The target is a DUF538 domain-containing protein from Lamiales.

Target sequence: MASPLNLQNAIALISLFFLSSAHFSVSAPDVHDLLPLFKLPKGLLPRDIKSYSLSETDNSFTIELSSNPCYIKFNDQLVYYDKTIKGKLGYGKVNGVSGIQAKKLFIWVSVSGIDVDEKNDMIKFHVGALSEELPAKDFEEIRSCKAKELRKSFSFLEALI

Starting minibinder sequence: GYEEFKRDYKEFKRLAKKGIDKNLMRRFAKGLVREARRLRREEPDEIDEEELEEMLRYVRRHL

The two are predicted to dock like this:
Amino acid sequence: MASPLNLQNAIALISLFFLSSAHFSVSAPDVHDLLPLFKLPKGLLPRDIKSYSLSETDNSFTIELSSNPCYIKFNDQLVYYDKTIKGKLGYGKVNGVSGIQAKKLFIWVSVSGIDVDEKNDMIKFHVGALSEELPAKDFEEIRSCKAKELRKSFSFLEALI
Amino acid sequence: GYEEFKRDYKEFKRLAKKGIDKNLMRRFAKGLVREARRLRREEPDEIDEEELEEMLRYVRRHL
Repeated sequence: MASPLNLQNAIALISLFFLSSAHFSVSAPDVHDLLPLFKLPKGLLPRDIKSYSLSETDNSFTIELSSNPCYIKFNDQLVYYDKTIKGKLGYGKVNGVSGIQAKKLFIWVSVSGIDVDEKNDMIKFHVGALSEELPAKDFEEIRSCKAKELRKSFSFLEALI
Repeated sequence: GYEEFKRDYKEFKRLAKKGIDKNLMRRFAKGLVREARRLRREEPDEIDEEELEEMLRYVRRHL
């Protein structure tokens, strides 16, 4: 495909894909293949996906993770994914996000939105009343959930003591 | 630990100068105070107490 899909064409492709499934909104096995259709990197979502749905009416989505709790560290940024993640997909953006938190200044702050800056290869995350840009390349890899910095992550620290 | 705290304090000051939402700044200030209490309790040999107290005077202004 030589040109980017517009939002309507992306929705149509997703809808055709669902027609090959049963009556309910059980998605294809790899929700991560939907993200590039919206100019979003695959690694925004963890590997640990149980199911998802996407509304054809307003592009709202619900994602259920197969792991809970789910922690992922993107370089120095610790992120938490709740069992249920919701939002609305747009071309190069996700609005009304719930179920994602970033740890900033020793507190957890909700991510409310995501915007792609294609010009600079950056992803802008709206975190409370502020925003933070991270390199898009950090989200190309699909990462697996961790149960909280390894409940036994302090075990190697304990070994030092 | 303490080096992370100092880095986060610098970010706190930067955000305070930008004038972001005061409720968010108050939440950040509470987080930094909580971490300082943990450091004093659990890692006292890592901290410079005079330096830490100076940083906390600034942080508390946002509570």

All structures and outcomes described here are computed predictions, and none has been confirmed by experiment.

The first round makes the swap Asp8→Glu in the binder's first helix, where the aspartate rests against target Leu105 and Phe106. Predicted engagement of the target intensifies greatly, and the variant becomes the running best. Glu8 touches the same residues, while binder Glu11 gains a salt bridge to target Lys104. The extra methylene probably lets the helix settle more comfortably against this loop without a change of charge.

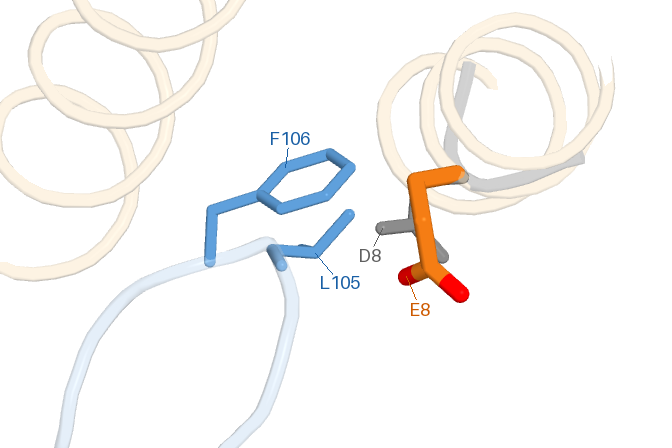
Asp8→Glu beside target Leu105 and Phe106, with the old side chain in gray, the new one in orange and target residues in blue. Only one of the repeated predictions is pictured each time, with dashes for its possible hydrogen bonds; the text goes by what most predictions agree on, which may be fewer bonds.

Glu8→Thr next replaces that glutamate, which lies against target Leu105 and Phe106. The modelled complex appears far less stable than the running best, so Glu8 stays. No reliable pose emerges, but a short, β-branched side chain may both reach the loop poorly and weaken the helix.

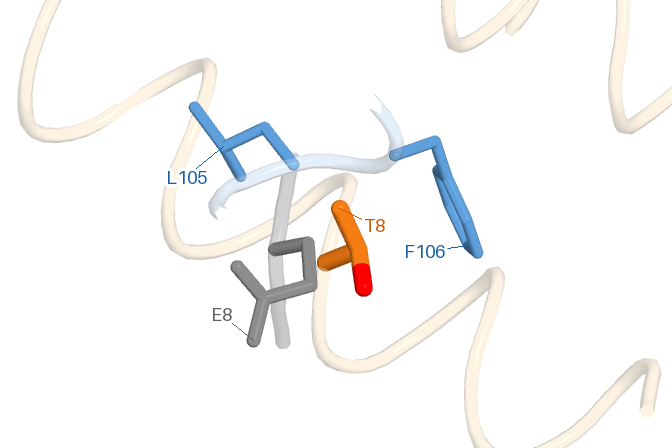
Glu8→Thr beside target Leu105 and Phe106.

Met25→Ile in the second helix and His62→Tyr in the third alter binder residues that have no consistent contact with the target. Placed in the running best, the pair shifts predicted binding favorably and is carried forward. Ile25 only grazes target Leu130, and Tyr62 stays out of the interface. In the binder's loop, however, Ile20 now meets Leu130, which binder Phe28 releases, and Asp21 lies against target Ala129 and hydrogen-bonds to its backbone. The gain may come from this reseating, though neither swap can be credited alone.

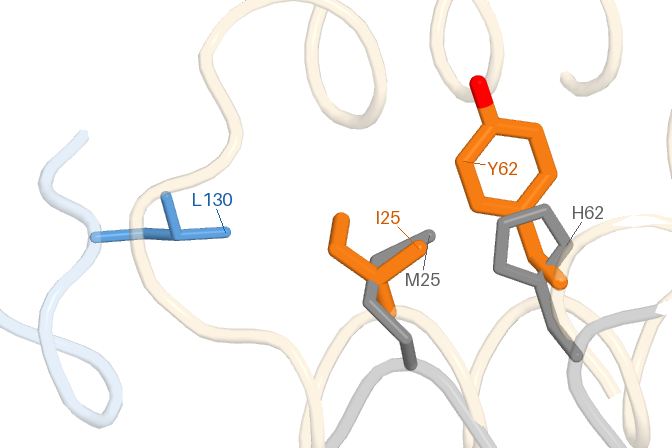
Met25→Ile and His62→Tyr, shown with target Leu130.

Asp21→Phe replaces that partner of target Ala129, while Arg27→Phe replaces a second-helix arginine that lies along target Ile107 and hydrogen-bonds to the backbone of Trp108. Computed engagement wanes sharply, and both swaps are dropped. The variant cannot be placed with confidence, plausibly because phenyl rings cannot supply the hydrogen bonds that polar side chains offer a backbone.

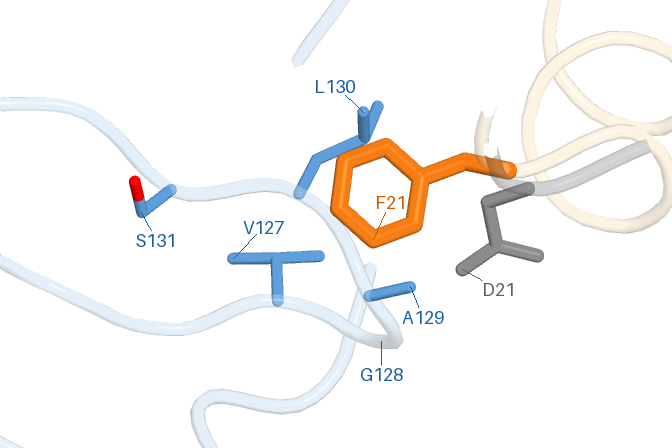
Asp21→Phe laid onto the earlier design's pose, beside target Val127 through Ser131.

The next round combines Glu8→Ile, at the contact with target Leu105 and Phe106, and Asp21→Leu, at the hydrogen bond to target Ala129. Carrying both, the predicted complex appears much less stable than the running best, which is retained. Its geometry is uncertain. β-Branching at position 8 and loss of polarity at position 21 are both possible causes.

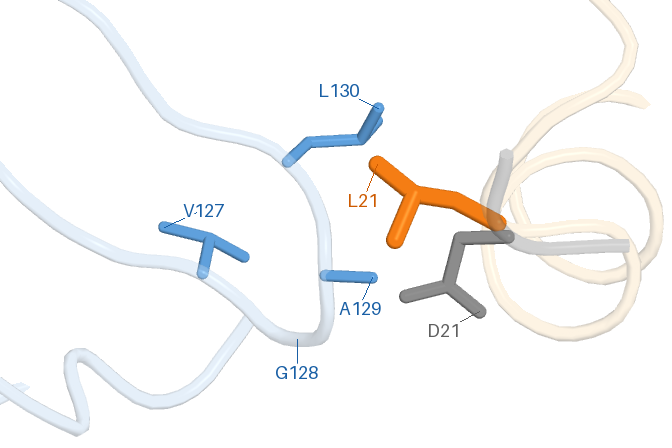
Asp21→Leu superimposed on the earlier design's pose, beside target Val127 through Leu130.

Asn23→Pro and Leu32→Phe both fall in the second helix, where the asparagine has no lasting target contact and the leucine touches target Phe106. Together they move predicted binding in a favorable direction and join the running best. Phe32 spans target Leu105 as well as Phe106, Pro23 stays clear, and the salt bridge from binder Glu11 to target Lys104 is lost. The ring may cover the loop more fully, or proline may steady the start of the helix; this round cannot separate the two.

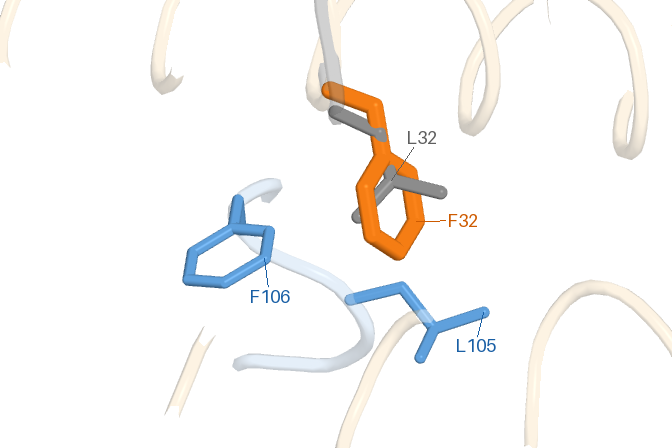
Leu32→Phe beside target Leu105 and Phe106.

Leu24→Val shortens a second-helix side chain that nestles against target Val127 and Leu130. Modelled engagement falls steeply, and Leu24 is kept. Valine makes no steady contact, and binder Asp21 also loses its hold on target Ala129. Leucine's reach into this hydrophobic patch seems to support the neighboring hydrogen bond.

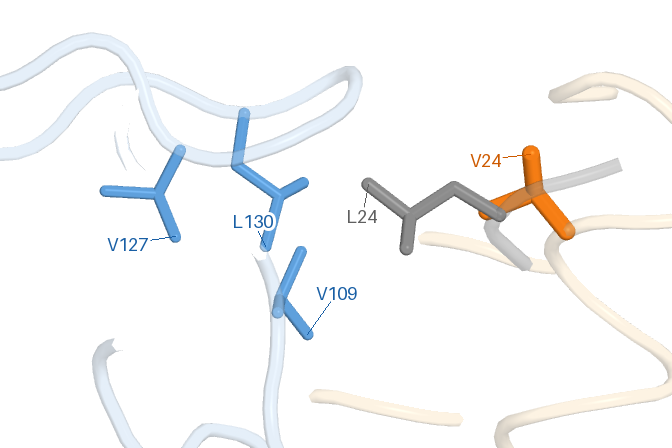
Leu24→Val with target Val109, Val127 and Leu130.

Arg27→Phe returns at the contact with target Ile107 and Trp108, now with Glu35→Phe, whose glutamate flanks target Phe106 from the second helix. The computed complex looks far less stable than the running best, and neither swap is adopted. With no dependable pose, one can only infer that added aromatic bulk is a poor substitute for one or both flexible, charged side chains.

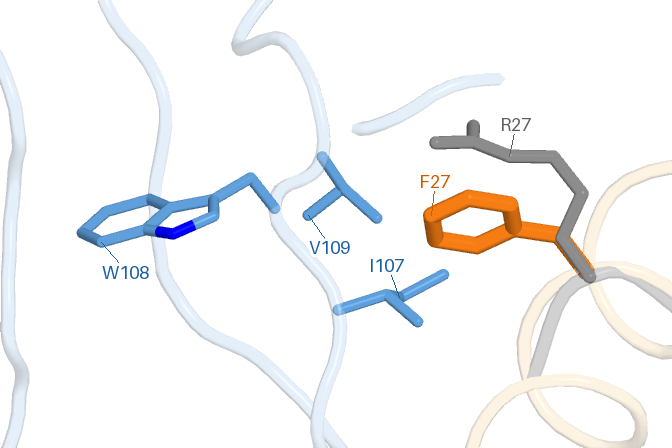
Arg27→Phe laid onto the earlier design's pose, beside target Ile107, Trp108 and Val109.

Leu24→Glu puts a charge where leucine meets target Val127 and Leu130. In the running best, it shifts predicted binding very unfavorably and is discarded. Glu24 turns to target Gly128 and Ala129 and hydrogen-bonds to the latter's backbone, while binder Asp21 loses its contacts there. Binder Phe28 trades target Lys104 for Leu130. The new hydrogen bond apparently just replaces an existing one, leaving the lost leucine packing uncompensated.

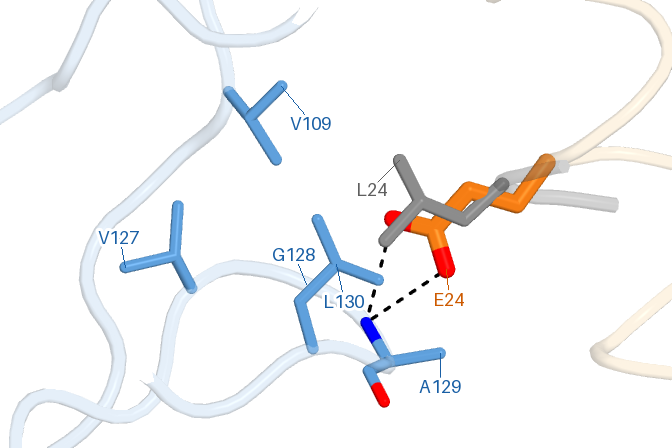
Leu24→Glu with target Val109 and Val127 through Leu130.

Phe32→Leu restores the original residue where the ring covers target Leu105 and Phe106. Predicted engagement persists essentially unchanged, and the running best keeps Phe32. Leu32 touches only Phe106, and binder Glu11 slips off Leu105. The ring's wider contact therefore seems to add little, which suggests that Pro23 contributes to the earlier gain, although contacts do not explain how.

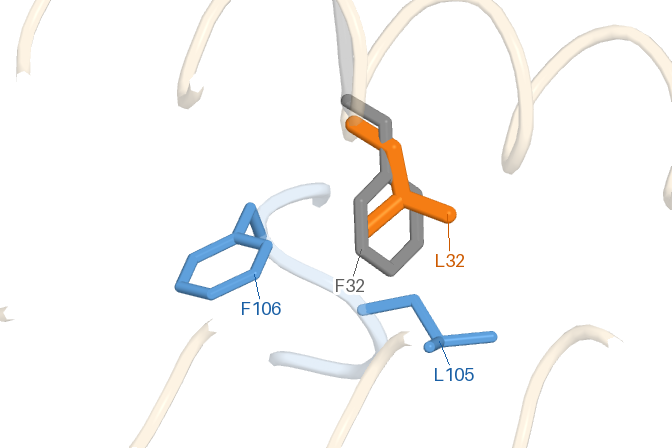
Phe32→Leu beside target Leu105 and Phe106.

Asp21→Asn and Arg27→Glu change the binder residues that hydrogen-bond to the target backbone at Ala129 and Trp108, respectively. With these swaps the modelled complex appears far less stable, and the running best stands. Both bonds disappear: Asn21 merely rests on Ala129, and Glu27 hardly reaches target Ile107. Binder Leu24 moves from target Val127 to Val109, and binder Phe28 picks up target Leu130. The missing bonds are a likely cause, and glutamate, unlike arginine, has no side-chain donor to offer a backbone carbonyl.

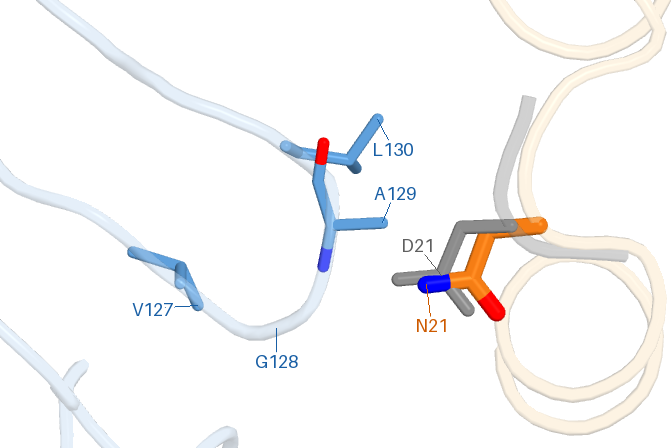
Asp21→Asn beside target Val127 through Leu130.

Leu24→Glu is then paired with Arg27→Gln, replacing the leucine on target Val127 and Leu130 and the arginine on target Ile107 and Trp108. Expected binding shifts strongly for the worse, and the pair is set aside. Glu24 again touches target Gly128 and takes over the Ala129 backbone from binder Asp21. Gln27 only brushes Ile107 and makes no bond to Trp108. Glutamine may be too short, but its cost is unclear because Leu24→Glu is so damaging alone.

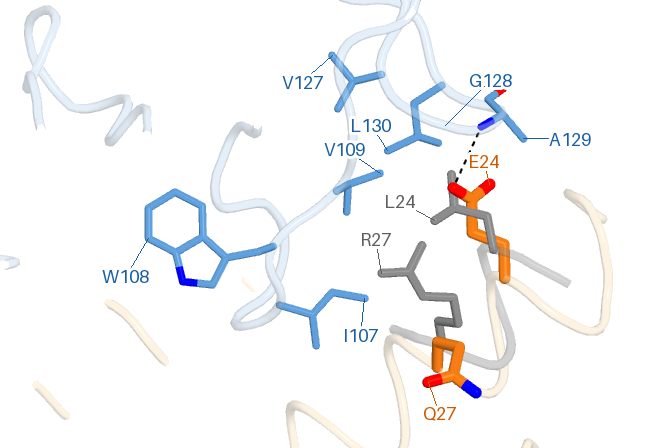
Leu24→Glu and Arg27→Gln with target Ile107 through Val109 and Val127 through Leu130.

Glu4→Leu and Glu35→Asp alter glutamates that border target Phe106 from the first and second helices. Computed engagement weakens greatly, so both glutamates remain. No trustworthy pose is available to explain this. Glutamate may suit the rim by laying its methylenes against the ring while holding its charge toward water.

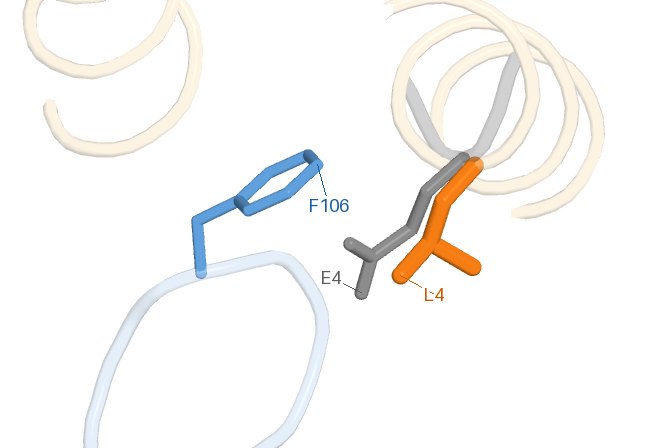
Glu4→Leu overlaid on the earlier design's pose, beside target Phe106.

Arg27→Ile and Glu35→Pro replace the binder's partner for target Ile107 and Trp108 and a neighbor of target Phe106. The predicted complex appears much less stable than the running best, and the swaps are rejected. The binder finds no well-defined position. Isoleucine's side chain cannot hydrogen-bond, and a proline this deep in the helix, unlike one near its start, probably distorts it.

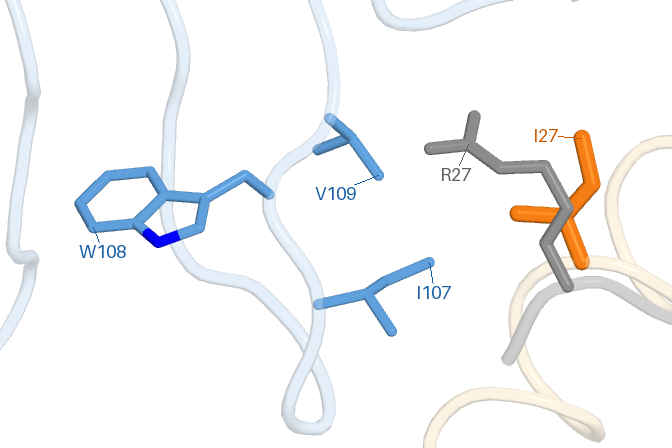
Arg27→Ile laid onto the earlier design's pose, beside target Ile107, Trp108 and Val109.

Phe28→Leu removes a second-helix ring lodged among target Lys104, Leu105, Ile107 and Val109, and Glu35→Val accompanies it beside target Phe106. Introduced into the running best, they shift modelled binding very unfavorably and are not kept. The pose is unresolved. Leucine may underfill the ring's site, and valine may weaken the helix.

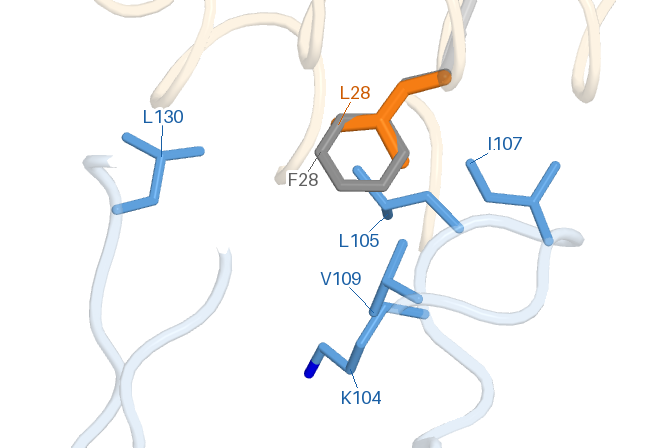
Phe28→Leu superimposed on the earlier design's pose, among target Lys104, Leu105, Ile107, Val109 and Leu130.

Arg27→Tyr and Glu35→Ile revisit the arginine on target Ile107 and Trp108 and the glutamate on target Phe106. Predicted engagement wanes steeply, leaving the running best as it is. Again no convincing arrangement emerges. Tyrosine may be too rigid to reproduce arginine's hydrogen bond, though the branched isoleucine could equally be responsible.

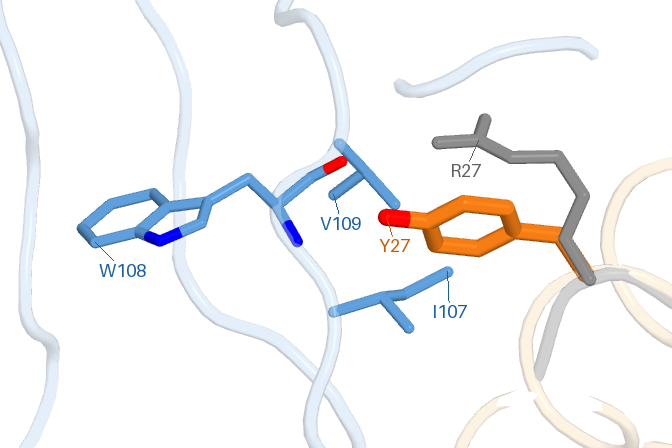
Arg27→Tyr overlaid on the earlier design's pose, beside target Ile107, Trp108 and Val109.

The best design overall comes from the sixth round and carries Asp8→Glu, Asn23→Pro, Met25→Ile, Leu32→Phe and His62→Tyr. It is predicted to bind far better than the starting design, through a confidently modelled interface.

Final sequence: GYEEFKREYKEFKRLAKKGIDKPLIRRFAKGFVREARRLRREEPDEIDEEELEEMLRYVRRYL

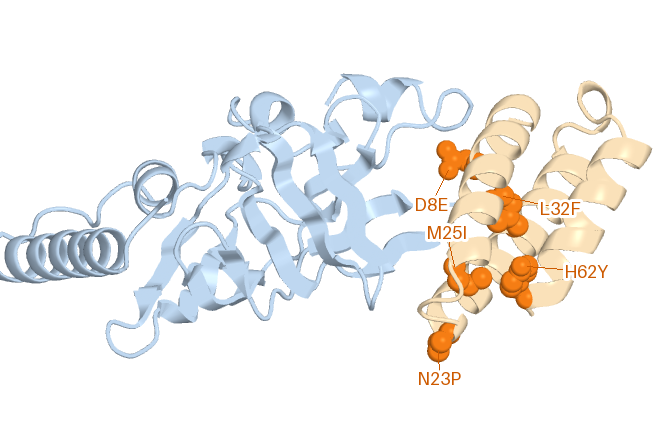
The whole final complex, with the target in pale blue, the binder in pale orange and side chains that differ from the start as orange spheres.

The predictions favor a binder that covers two hydrophobic stretches of the target, Leu105 to Val109 and Val127 to Leu130, and hydrogen-bonds to the backbone of each. On the first, binder Phe28 sits centrally, while Glu4, Phe5, Glu8, Glu11, Phe32 and Glu35 surround target Leu105 and Phe106. Binder position 8 strongly prefers glutamate to aspartate or threonine, whereas position 32 accepts leucine or phenylalanine. On the second stretch, binder position 24 calls for a nonpolar side chain with leucine's reach, joined on target Leu130 by binder Leu15 and Ile20. Binder Arg27 and Asp21 supply the hydrogen bonds, to target Trp108 and Ala129 respectively.

The predictions disfavor shortening or charging Leu24 and placing a short, branched residue at position 8. They also favor keeping Glu4, Asp21, Arg27, Phe28 and Glu35, although these are changed only in paired swaps and their individual importance is uncertain. Hydrophobic as the site is, every variant that trades a charged contact residue for a nonpolar one is predicted to bind far more weakly.